# Mutating an antibody Fv against flavin prenyltransferase UbiX

The target was flavin prenyltransferase UbiX: MVRRLIIGISGASGFQYGVKALELLRAQDVETHLVVSKGAEMARASETAYARDEVYALADFVHPIGNIGACIASGTFKTDGMLVAPCSMRTLASVAHGFGDNLLTRAADVVLKERRRLVLMVRETPLNLAHLDNMKRVTEMGGVVFPPVPAMYRKPQTADDIVAHSVAHALSLFGIDTPDSAEWQGMAD

The starting Fv, numbered sequentially along each chain, was: VH: EVQLLQSGAELVRPGALVKLSCKASGFTFTRYEVHWVKQRPEQGLEWFGWITLRNGITIYDPKFQGKASITADTSSNTAYLQLSSLTSEDTAVYYCAGLRHKNYPENYWGQGTSVTVSS VL: DVLMTQTPLSLPVSLGDQASISCRSSQSLLSSFSLEFFEWYLQKPGQSPKLLIYKLSKLFSGVPDRFSGSGSGTDFTLKISRVEAEDLGVYYCFQELLPRVTFGGGTKLEIK

Folding the sequences together gives this model.
Amino acid sequence: MVRRLIIGISGASGFQYGVKALELLRAQDVETHLVVSKGAEMARASETAYARDEVYALADFVHPIGNIGACIASGTFKTDGMLVAPCSMRTLASVAHGFGDNLLTRAADVVLKERRRLVLMVRETPLNLAHLDNMKRVTEMGGVVFPPVPAMYRKPQTADDIVAHSVAHALSLFGIDTPDSAEWQGMAD
Amino acid sequence: EVQLLQSGAELVRPGALVKLSCKASGFTFTRYEVHWVKQRPEQGLEWFGWITLRNGITIYDPKFQGKASITADTSSNTAYLQLSSLTSEDTAVYYCAGLRHKNYPENYWGQGTSVTVSS
Amino acid sequence: DVLMTQTPLSLPVSLGDQASISCRSSQSLLSSFSLEFFEWYLQKPGQSPKLLIYKLSKLFSGVPDRFSGSGSGTDFTLKISRVEAEDLGVYYCFQELLPRVTFGGGTKLEIK
């Protein structure tokens, strides 16, 4: 049985969250389907040293943002859901209101209508009322709003540790366990 | 039986072009990354580049950018390495490897193809 | 770029000795995720490289348990508890984490 996961990268700060998801999934028996928004490509170029093809090589399939005929735009293409990392406030708003005007938002809309897991790693601070309302609405629709807040109890040594822990936790919501997704065993002593 | 079979030895002149092949049998080739590895005489292994067969994306070590072209034909389960503007520094054994380190690591190497550039 | 430096370049041994081979990366492989792509290969004379250890410490199929791998940060070690004649050859560390996939320079294990 082939497990499939859609990875969306949208135009918020933190392009490396999407890259980390692809890296962690590359060691898993999961078929990955990548879609990258135009805003995310600009963030990649300004925030990271990654070339586009270096990122795309990490995925099993790459779908252009404008290809609304891609398999991930159809509910008949079976998936275990979609992770959007990072999730911009524009993408959040589009999902909250059912605006599937590009492949990323269409794939998210399809995931929700098929009752599959949608996890949005929302990346914005501070938040205004519209942001909060959209997060509430997505939650009511069955989506998971997952701000990538550092888990300092894991005693991270680097920024990469923080990113890896957040992404590993998000992936665990799909039943995908990675080495960085260690369970909390309670307070010692 | 799962194997990677590489094309035969090449003896070529400087400035020539050569195209090496790597044919997979006994498994579905498109599940793998195909890597090419260079080994000069009495030297170590040098990673050259890879192609992701599902999407056709190639990644090269910058030292070999412009020297090499990595392609594949998924209908024949064959990957190719084309080397251009050959010099004596290109004299080496070239290995192909089918790698994918998912939950069940699979690791297959061809027998190597010797390329000799004779001036 | 990540550079992988192996020491020693040559390791002469007697059969039955313990052997230890080091690999050092120029950049820290700090997260456990990065270690998922760290491997050791053995190349015997006239043969293609063969995978010994993947994910830092896991033995590949058919590899005897006298081999072990460990490490963290920038320092990685392959150990052989009792060297046998079939273990002779050149050992390479390898990492395939983007942006740069690379081998170490190799360590030749040979009879003294």

All structures and binding effects here were computed, and experiments might show otherwise.

## 1. VH p.Asn103Leu / VL p.Phe37Trp

Compared with the starting parent, VH p.Asn103Leu / VL p.Phe37Trp was predicted to reduce affinity, though with some doubt. In CDR-H3, VH Asn103 had rested against target loop residues Gln28 and Asp29, whereas leucine kept only Asp29. In CDR-L1, tryptophan lay against target Arg26 just as phenylalanine had. The lost Gln28 contact may have mattered, but the mutations were not tested separately, and neither was kept.

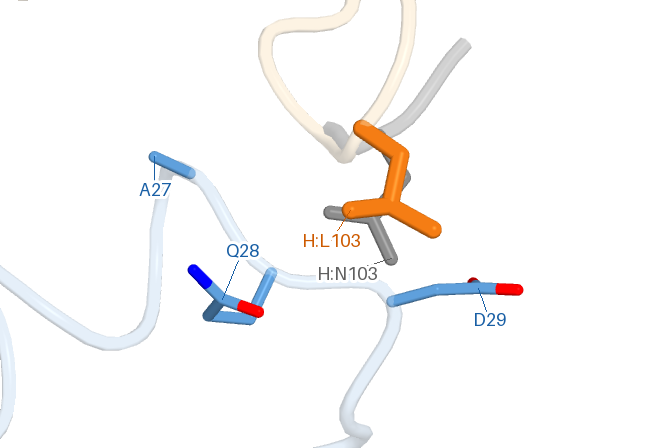
VH p.Asn103Leu beside target Ala27, Gln28 and Asp29, with the old side chain in gray, the new one in orange and target residues in blue. Here and below, any dashes link polar atoms that lie close in one sampled model; the text follows the consensus of the predictions, so the two can differ.

## 2. VH p.Thr52Pro

With VH p.Thr52Pro applied, binding was expected to stay about the same. Proline sat more closely against Ala57, on a target helix, which the CDR-H2 threonine had only grazed. Nearby, however, VH Arg54 lost its contact with target Phe61. The effects may have cancelled, and threonine stayed.

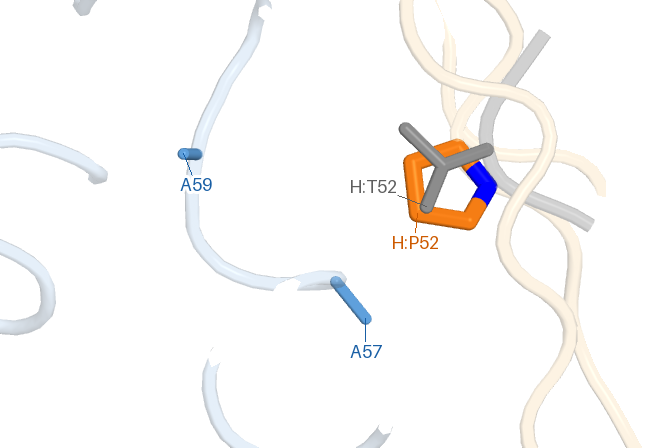
VH p.Thr52Pro with target Ala57 and Ala59.

## 3. VH p.Asn103Phe

VH p.Asn103Phe was judged inconsequential for predicted binding. Like leucine, phenylalanine kept target Asp29 and gave up Gln28, so that loss alone probably did not explain design 1. Elsewhere, VL Leu98 reached target Glu23 and VL Arg100 formed a salt bridge with target Glu54, while VH Ile59 and VH Lys102 let go of target Asp53 and Asp29, respectively. The parent was retained.

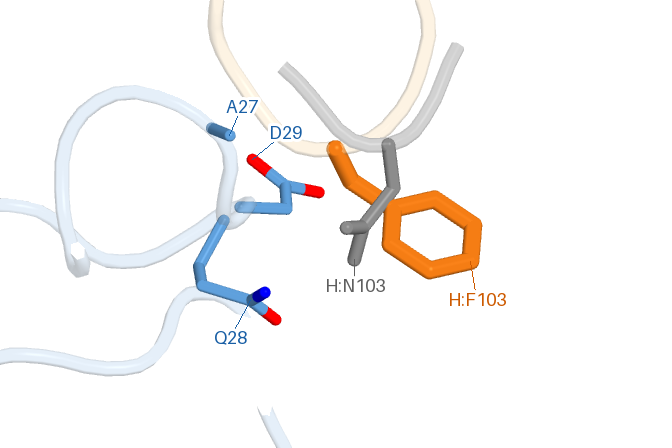
VH p.Asn103Phe with target Ala27, Gln28 and Asp29.

## 4. VL p.Leu30Ser

The computed outcome of VL p.Leu30Ser was a gain in binding, and this design became the parent. Neither side chain at this CDR-L1 position touched the target consistently, and the only new contact was between VL Leu98 and target Glu23. A small polar residue may have let the loop settle differently, but the contacts offered no direct explanation.

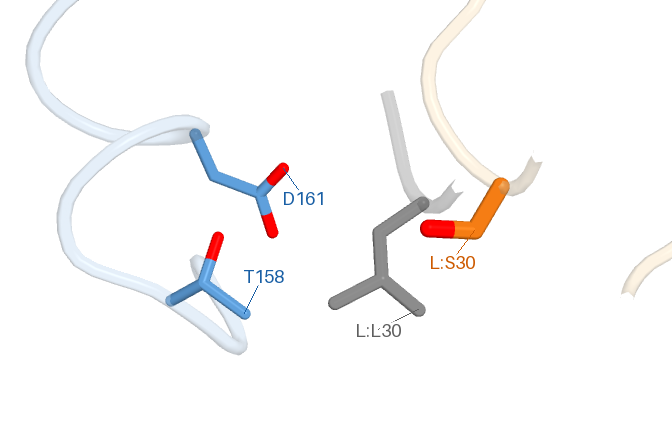
VL p.Leu30Ser with target Thr158 and Asp161.

## 5. VH p.Asn55Gln / VL p.Phe33Leu

The affinity of VH p.Asn55Gln / VL p.Phe33Leu was estimated to be higher than the parent's, and both mutations were carried forward. In CDR-H2, VH Asn55 had hydrogen-bonded to the target backbone at Ala59. Glutamine, longer by a methylene, kept that bond and also reached the backbone of Tyr56. In CDR-L1, leucine covered target Glu23 and Leu24 as phenylalanine had.

VL Leu98 also picked up target Arg26, while VH Arg54, Ile57 and Ile59 lost their respective contacts with target Asp60, Ala57 and Asp53. The added hydrogen bond was a plausible source of the gain, but neither mutation was tested alone.

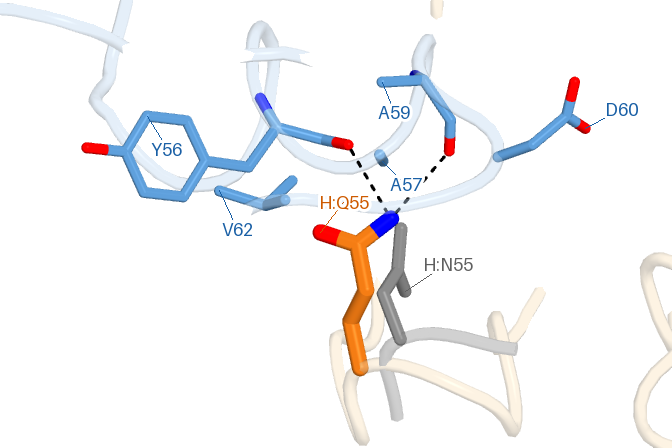
VH p.Asn55Gln with target Tyr56, Ala57, Ala59, Asp60 and Val62.

## 6. VL p.Glu36Leu

For VL p.Glu36Leu, the predicted change in binding was an increase, making this the new parent. The CDR-L1 glutamate had lain against target Ala27 and Pro179, and leucine retained only Pro179 in this model. VL Ser32 also left Pro179, and VL Leu98 left target Arg26. Since contacts were only lost, the benefit may have been chemical: a carboxylate pays to shed water beside nonpolar residues, whereas leucine suits them.

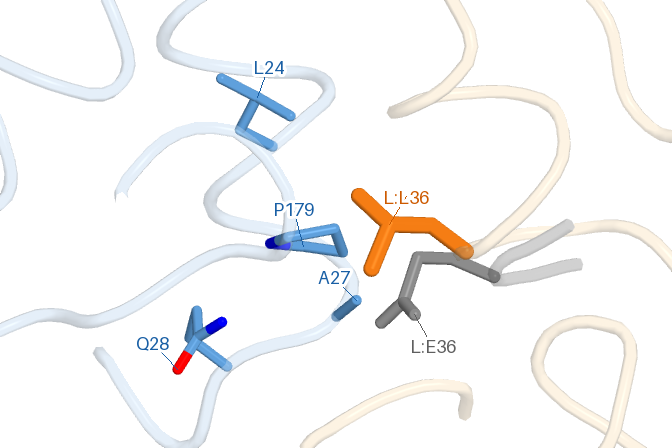
VL p.Glu36Leu with target Leu24, Ala27, Gln28 and Pro179.

## 7. VH p.Glu33Gly

Relative to the parent, VH p.Glu33Gly was predicted to reduce affinity and was dropped. The CDR-H1 glutamate had formed a salt bridge with target Arg26, and glycine made no lasting contact. VL Leu98 returned to Arg26, but nonpolar packing apparently could not replace the charge pair.

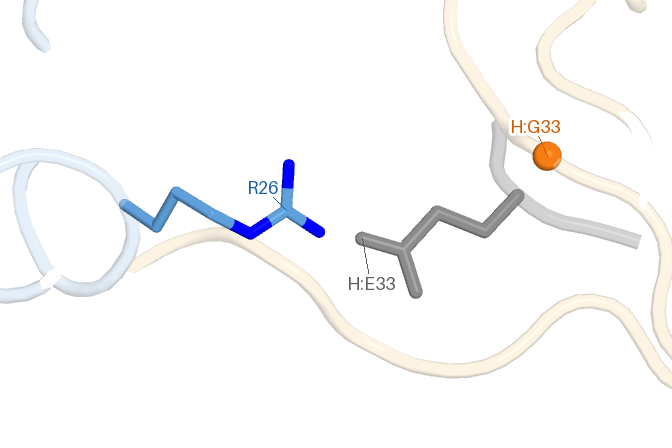
VH p.Glu33Gly with target Arg26.

## 8. VH p.Arg54Gly

When VH p.Arg54Gly was introduced, modelled binding weakened, so arginine stayed. Its long side chain had leaned from CDR-H2 onto Phe61 in a target strand, which glycine could not reach. CDR-H3 contacts shifted too: VH Lys102 traded packing against target Gln28 for Val30, and VH Tyr104 met target Ala27 as VH Asn103 lost its main-chain hydrogen bond there. Both the uncovered Phe61 and a more flexible loop could have contributed.

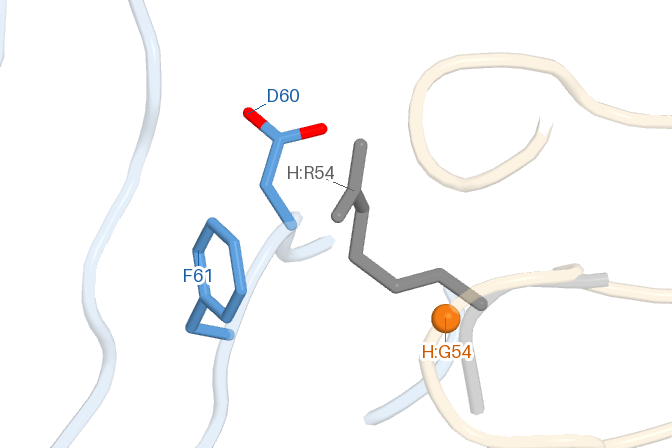
VH p.Arg54Gly with target Asp60 and Phe61.

## 9. VL p.Leu35Ile

VL p.Leu35Ile came out as neutral in the prediction and was not adopted. Isoleucine reached target Pro179, whereas the CDR-L1 leucine had no stable partner. Simply touching that proline did not appear sufficient to help.

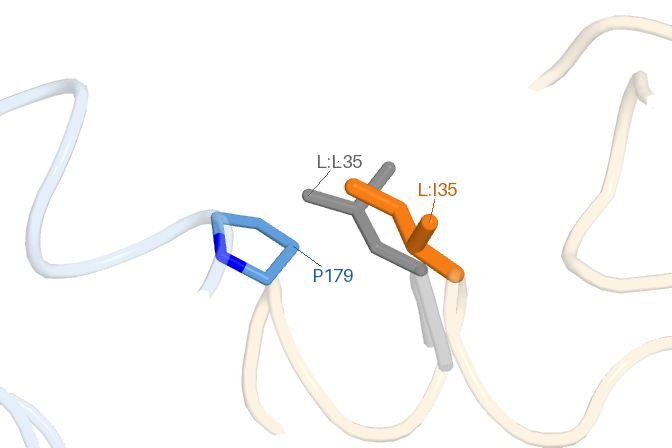
VL p.Leu35Ile with target Pro179.

## 10. VH p.Lys102Leu / VL p.Leu56Ala

The predicted result of VH p.Lys102Leu / VL p.Leu56Ala was a loss of binding, and the parent stood. VH Lys102 had tied CDR-H3 to the target through a main-chain hydrogen bond with Arg26, packing along Gln28 and Asp29, a hydrogen bond to the Val30 backbone and a salt bridge with Asp60. Leucine merely brushed the stretch from Arg26 to Asp29.

VH Arg100 took over the bridge to target Asp60, and VL Leu98 met target Arg26, without rescuing the design. VL position 56, in CDR-L2, made no consistent contact either way. That made the lysine the likelier cause, although this pair could not establish it.

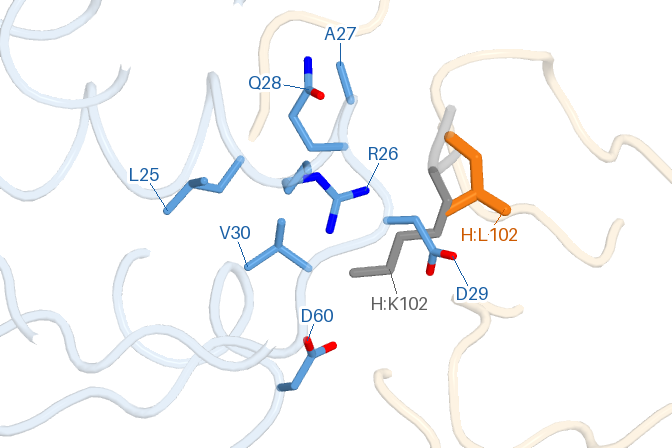
VH p.Lys102Leu with target Leu25 through Val30 and Asp60.

## 11. VL p.Ser31Pro / p.Leu35Tyr / p.Leu98Pro

The estimated affinity of VL p.Ser31Pro / p.Leu35Tyr / p.Leu98Pro exceeded the parent's, and all three mutations were kept. In CDR-L1, VL Ser31 had grazed target Asp161, while proline lightly touched Pro179 and Asp180. VL Tyr35 settled against target Pro179, a pairing that often suits aromatic rings.

In CDR-L3, VL Pro98 lay against target Arg26, where leucine had contacted Glu54 and Leu58. VH Asn103 lost its main-chain bond to target Ala27. The prolines may have stiffened their loops in useful shapes, but the gain could be assigned only to the set.

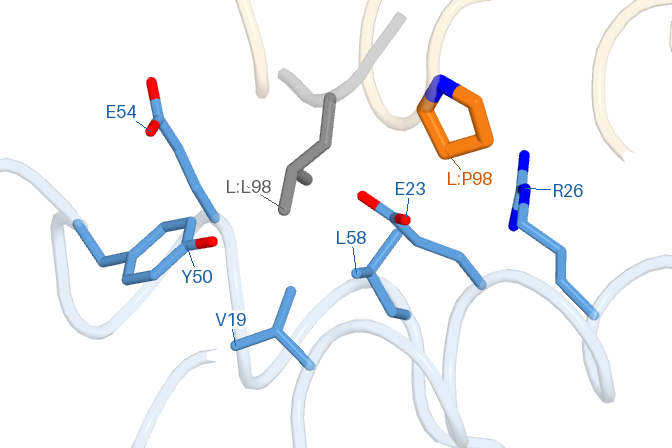
VL p.Leu98Pro with target Val19, Glu23, Arg26, Tyr50, Glu54 and Leu58.

## 12. VH p.Lys102Leu

For VH p.Lys102Leu alone, computed binding decreased, and lysine was retained. The salt bridge to target Asp60 and the hydrogen bond to the Val30 backbone disappeared again, leaving only glancing contacts, and VH Asn103 lost target Asp29. This isolated the mutation suspected in design 10. The site seemed to need lysine's reach and charged tip, both of which leucine lacks.

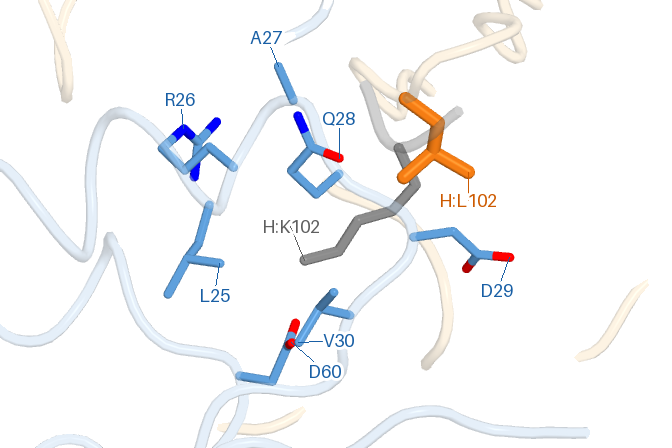
VH p.Lys102Leu beside target Asp60 and the segment from Leu25 to Val30.

## 13. VH p.Arg31Ser / p.Glu33Asp / p.Ile57Val

Against the parent, VH p.Arg31Ser / p.Glu33Asp / p.Ile57Val was predicted to reduce affinity sharply and was discarded. In CDR-H1, VH position 31 had no regular partner before or after, and VH Asp33 preserved the salt bridge to target Arg26. In CDR-H2, VH Ile57 had spanned Asp53, Tyr56 and Ala57 on the target helix, but valine held only Asp53.

New contacts from VH Arg54 to target Asp60 and from VH Gln55 to target Val62 did not compensate. Poorer helix coverage, strain from the shorter acid or the loss of positive charge near an acidic surface could each have played a part.

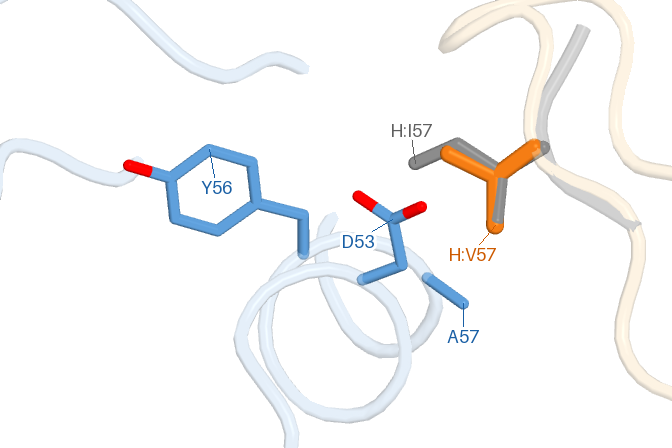
VH p.Ile57Val with target Asp53, Tyr56 and Ala57.

## 14. VL p.Ser32Ile / p.Phe37Tyr

With VL p.Ser32Ile / p.Phe37Tyr in place, binding was expected to remain much as before, and the parent was kept. In CDR-L1, isoleucine exchanged serine's hydrogen bond to target Asp180 for nonpolar contact with Leu24, Pro179 and Trp184. Tyrosine hydrogen-bonded to the backbone of target Glu23 but gave up phenylalanine's packing against Arg26 and Ala27.

VH His101 met target Arg26 as VL Pro98 left it, and VH Asn103 regained its main-chain bond to target Ala27. These trades appeared to balance.

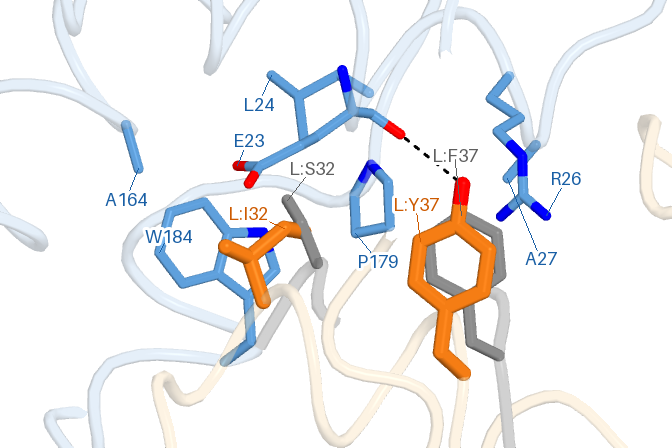
VL p.Ser32Ile / p.Phe37Tyr with target Glu23, Leu24, Arg26, Ala27, Ala164, Pro179 and Trp184.

## The final design and what the predictions favored

Design 11 was the best overall: VH: EVQLLQSGAELVRPGALVKLSCKASGFTFTRYEVHWVKQRPEQGLEWFGWITLRQGITIYDPKFQGKASITADTSSNTAYLQLSSLTSEDTAVYYCAGLRHKNYPENYWGQGTSVTVSS VL: DVLMTQTPLSLPVSLGDQASISCRSSQSLSPSLSYLFFEWYLQKPGQSPKLLIYKLSKLFSGVPDRFSGSGSGTDFTLKISRVEAEDLGVYYCFQELPPRVTFGGGTKLEIK

It carried VH p.Asn55Gln and VL p.Leu30Ser / p.Ser31Pro / p.Phe33Leu / p.Leu35Tyr / p.Glu36Leu / p.Leu98Pro. Its predicted binding was far better than that of the starting Fv, and its interface was modelled with confidence.

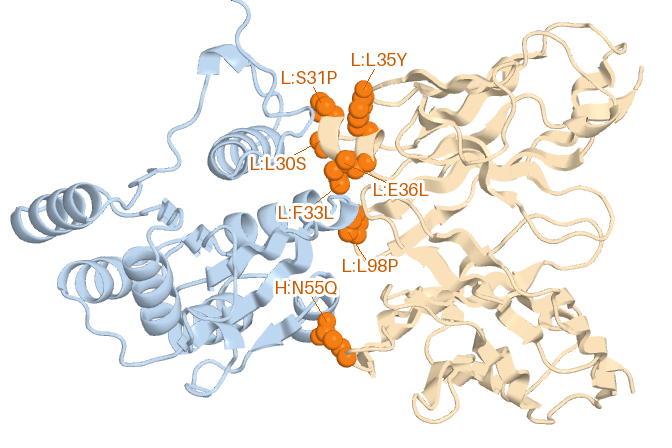
The final complex, with the target in pale blue, the binder in pale orange and side chains that differ from the start as orange spheres.

The predictions favored matched charges at the center of the site. Target Arg26 paired with VH Glu33 and VL Glu96, with the rings of VH Trp50, VL Phe37 and VL Pro98 around it. VH Lys102 engaged target Asp60 and the Val30 backbone, and VL Arg100 paired with target Glu54.

In CDR-H2, the favored side chains had reach: VH Arg54 against target Phe61, VH Ile57 and Ile59 over the helix around target Ala57, and the amide of VH Gln55 bonded to the target backbone. In CDR-L1, the predictions preferred leucine to glutamate at VL 36, which finished against target Leu24 and Ala27, and serine to leucine at VL 30. VL Tyr35 on target Pro179, like VH Gln55 and the new prolines, was supported only in combination.

The models argued against cutting VH Glu33 or VH Arg54 back to glycine, replacing VH Lys102 with a nonpolar residue such as leucine, and shortening VH positions 31, 33 and 57 together.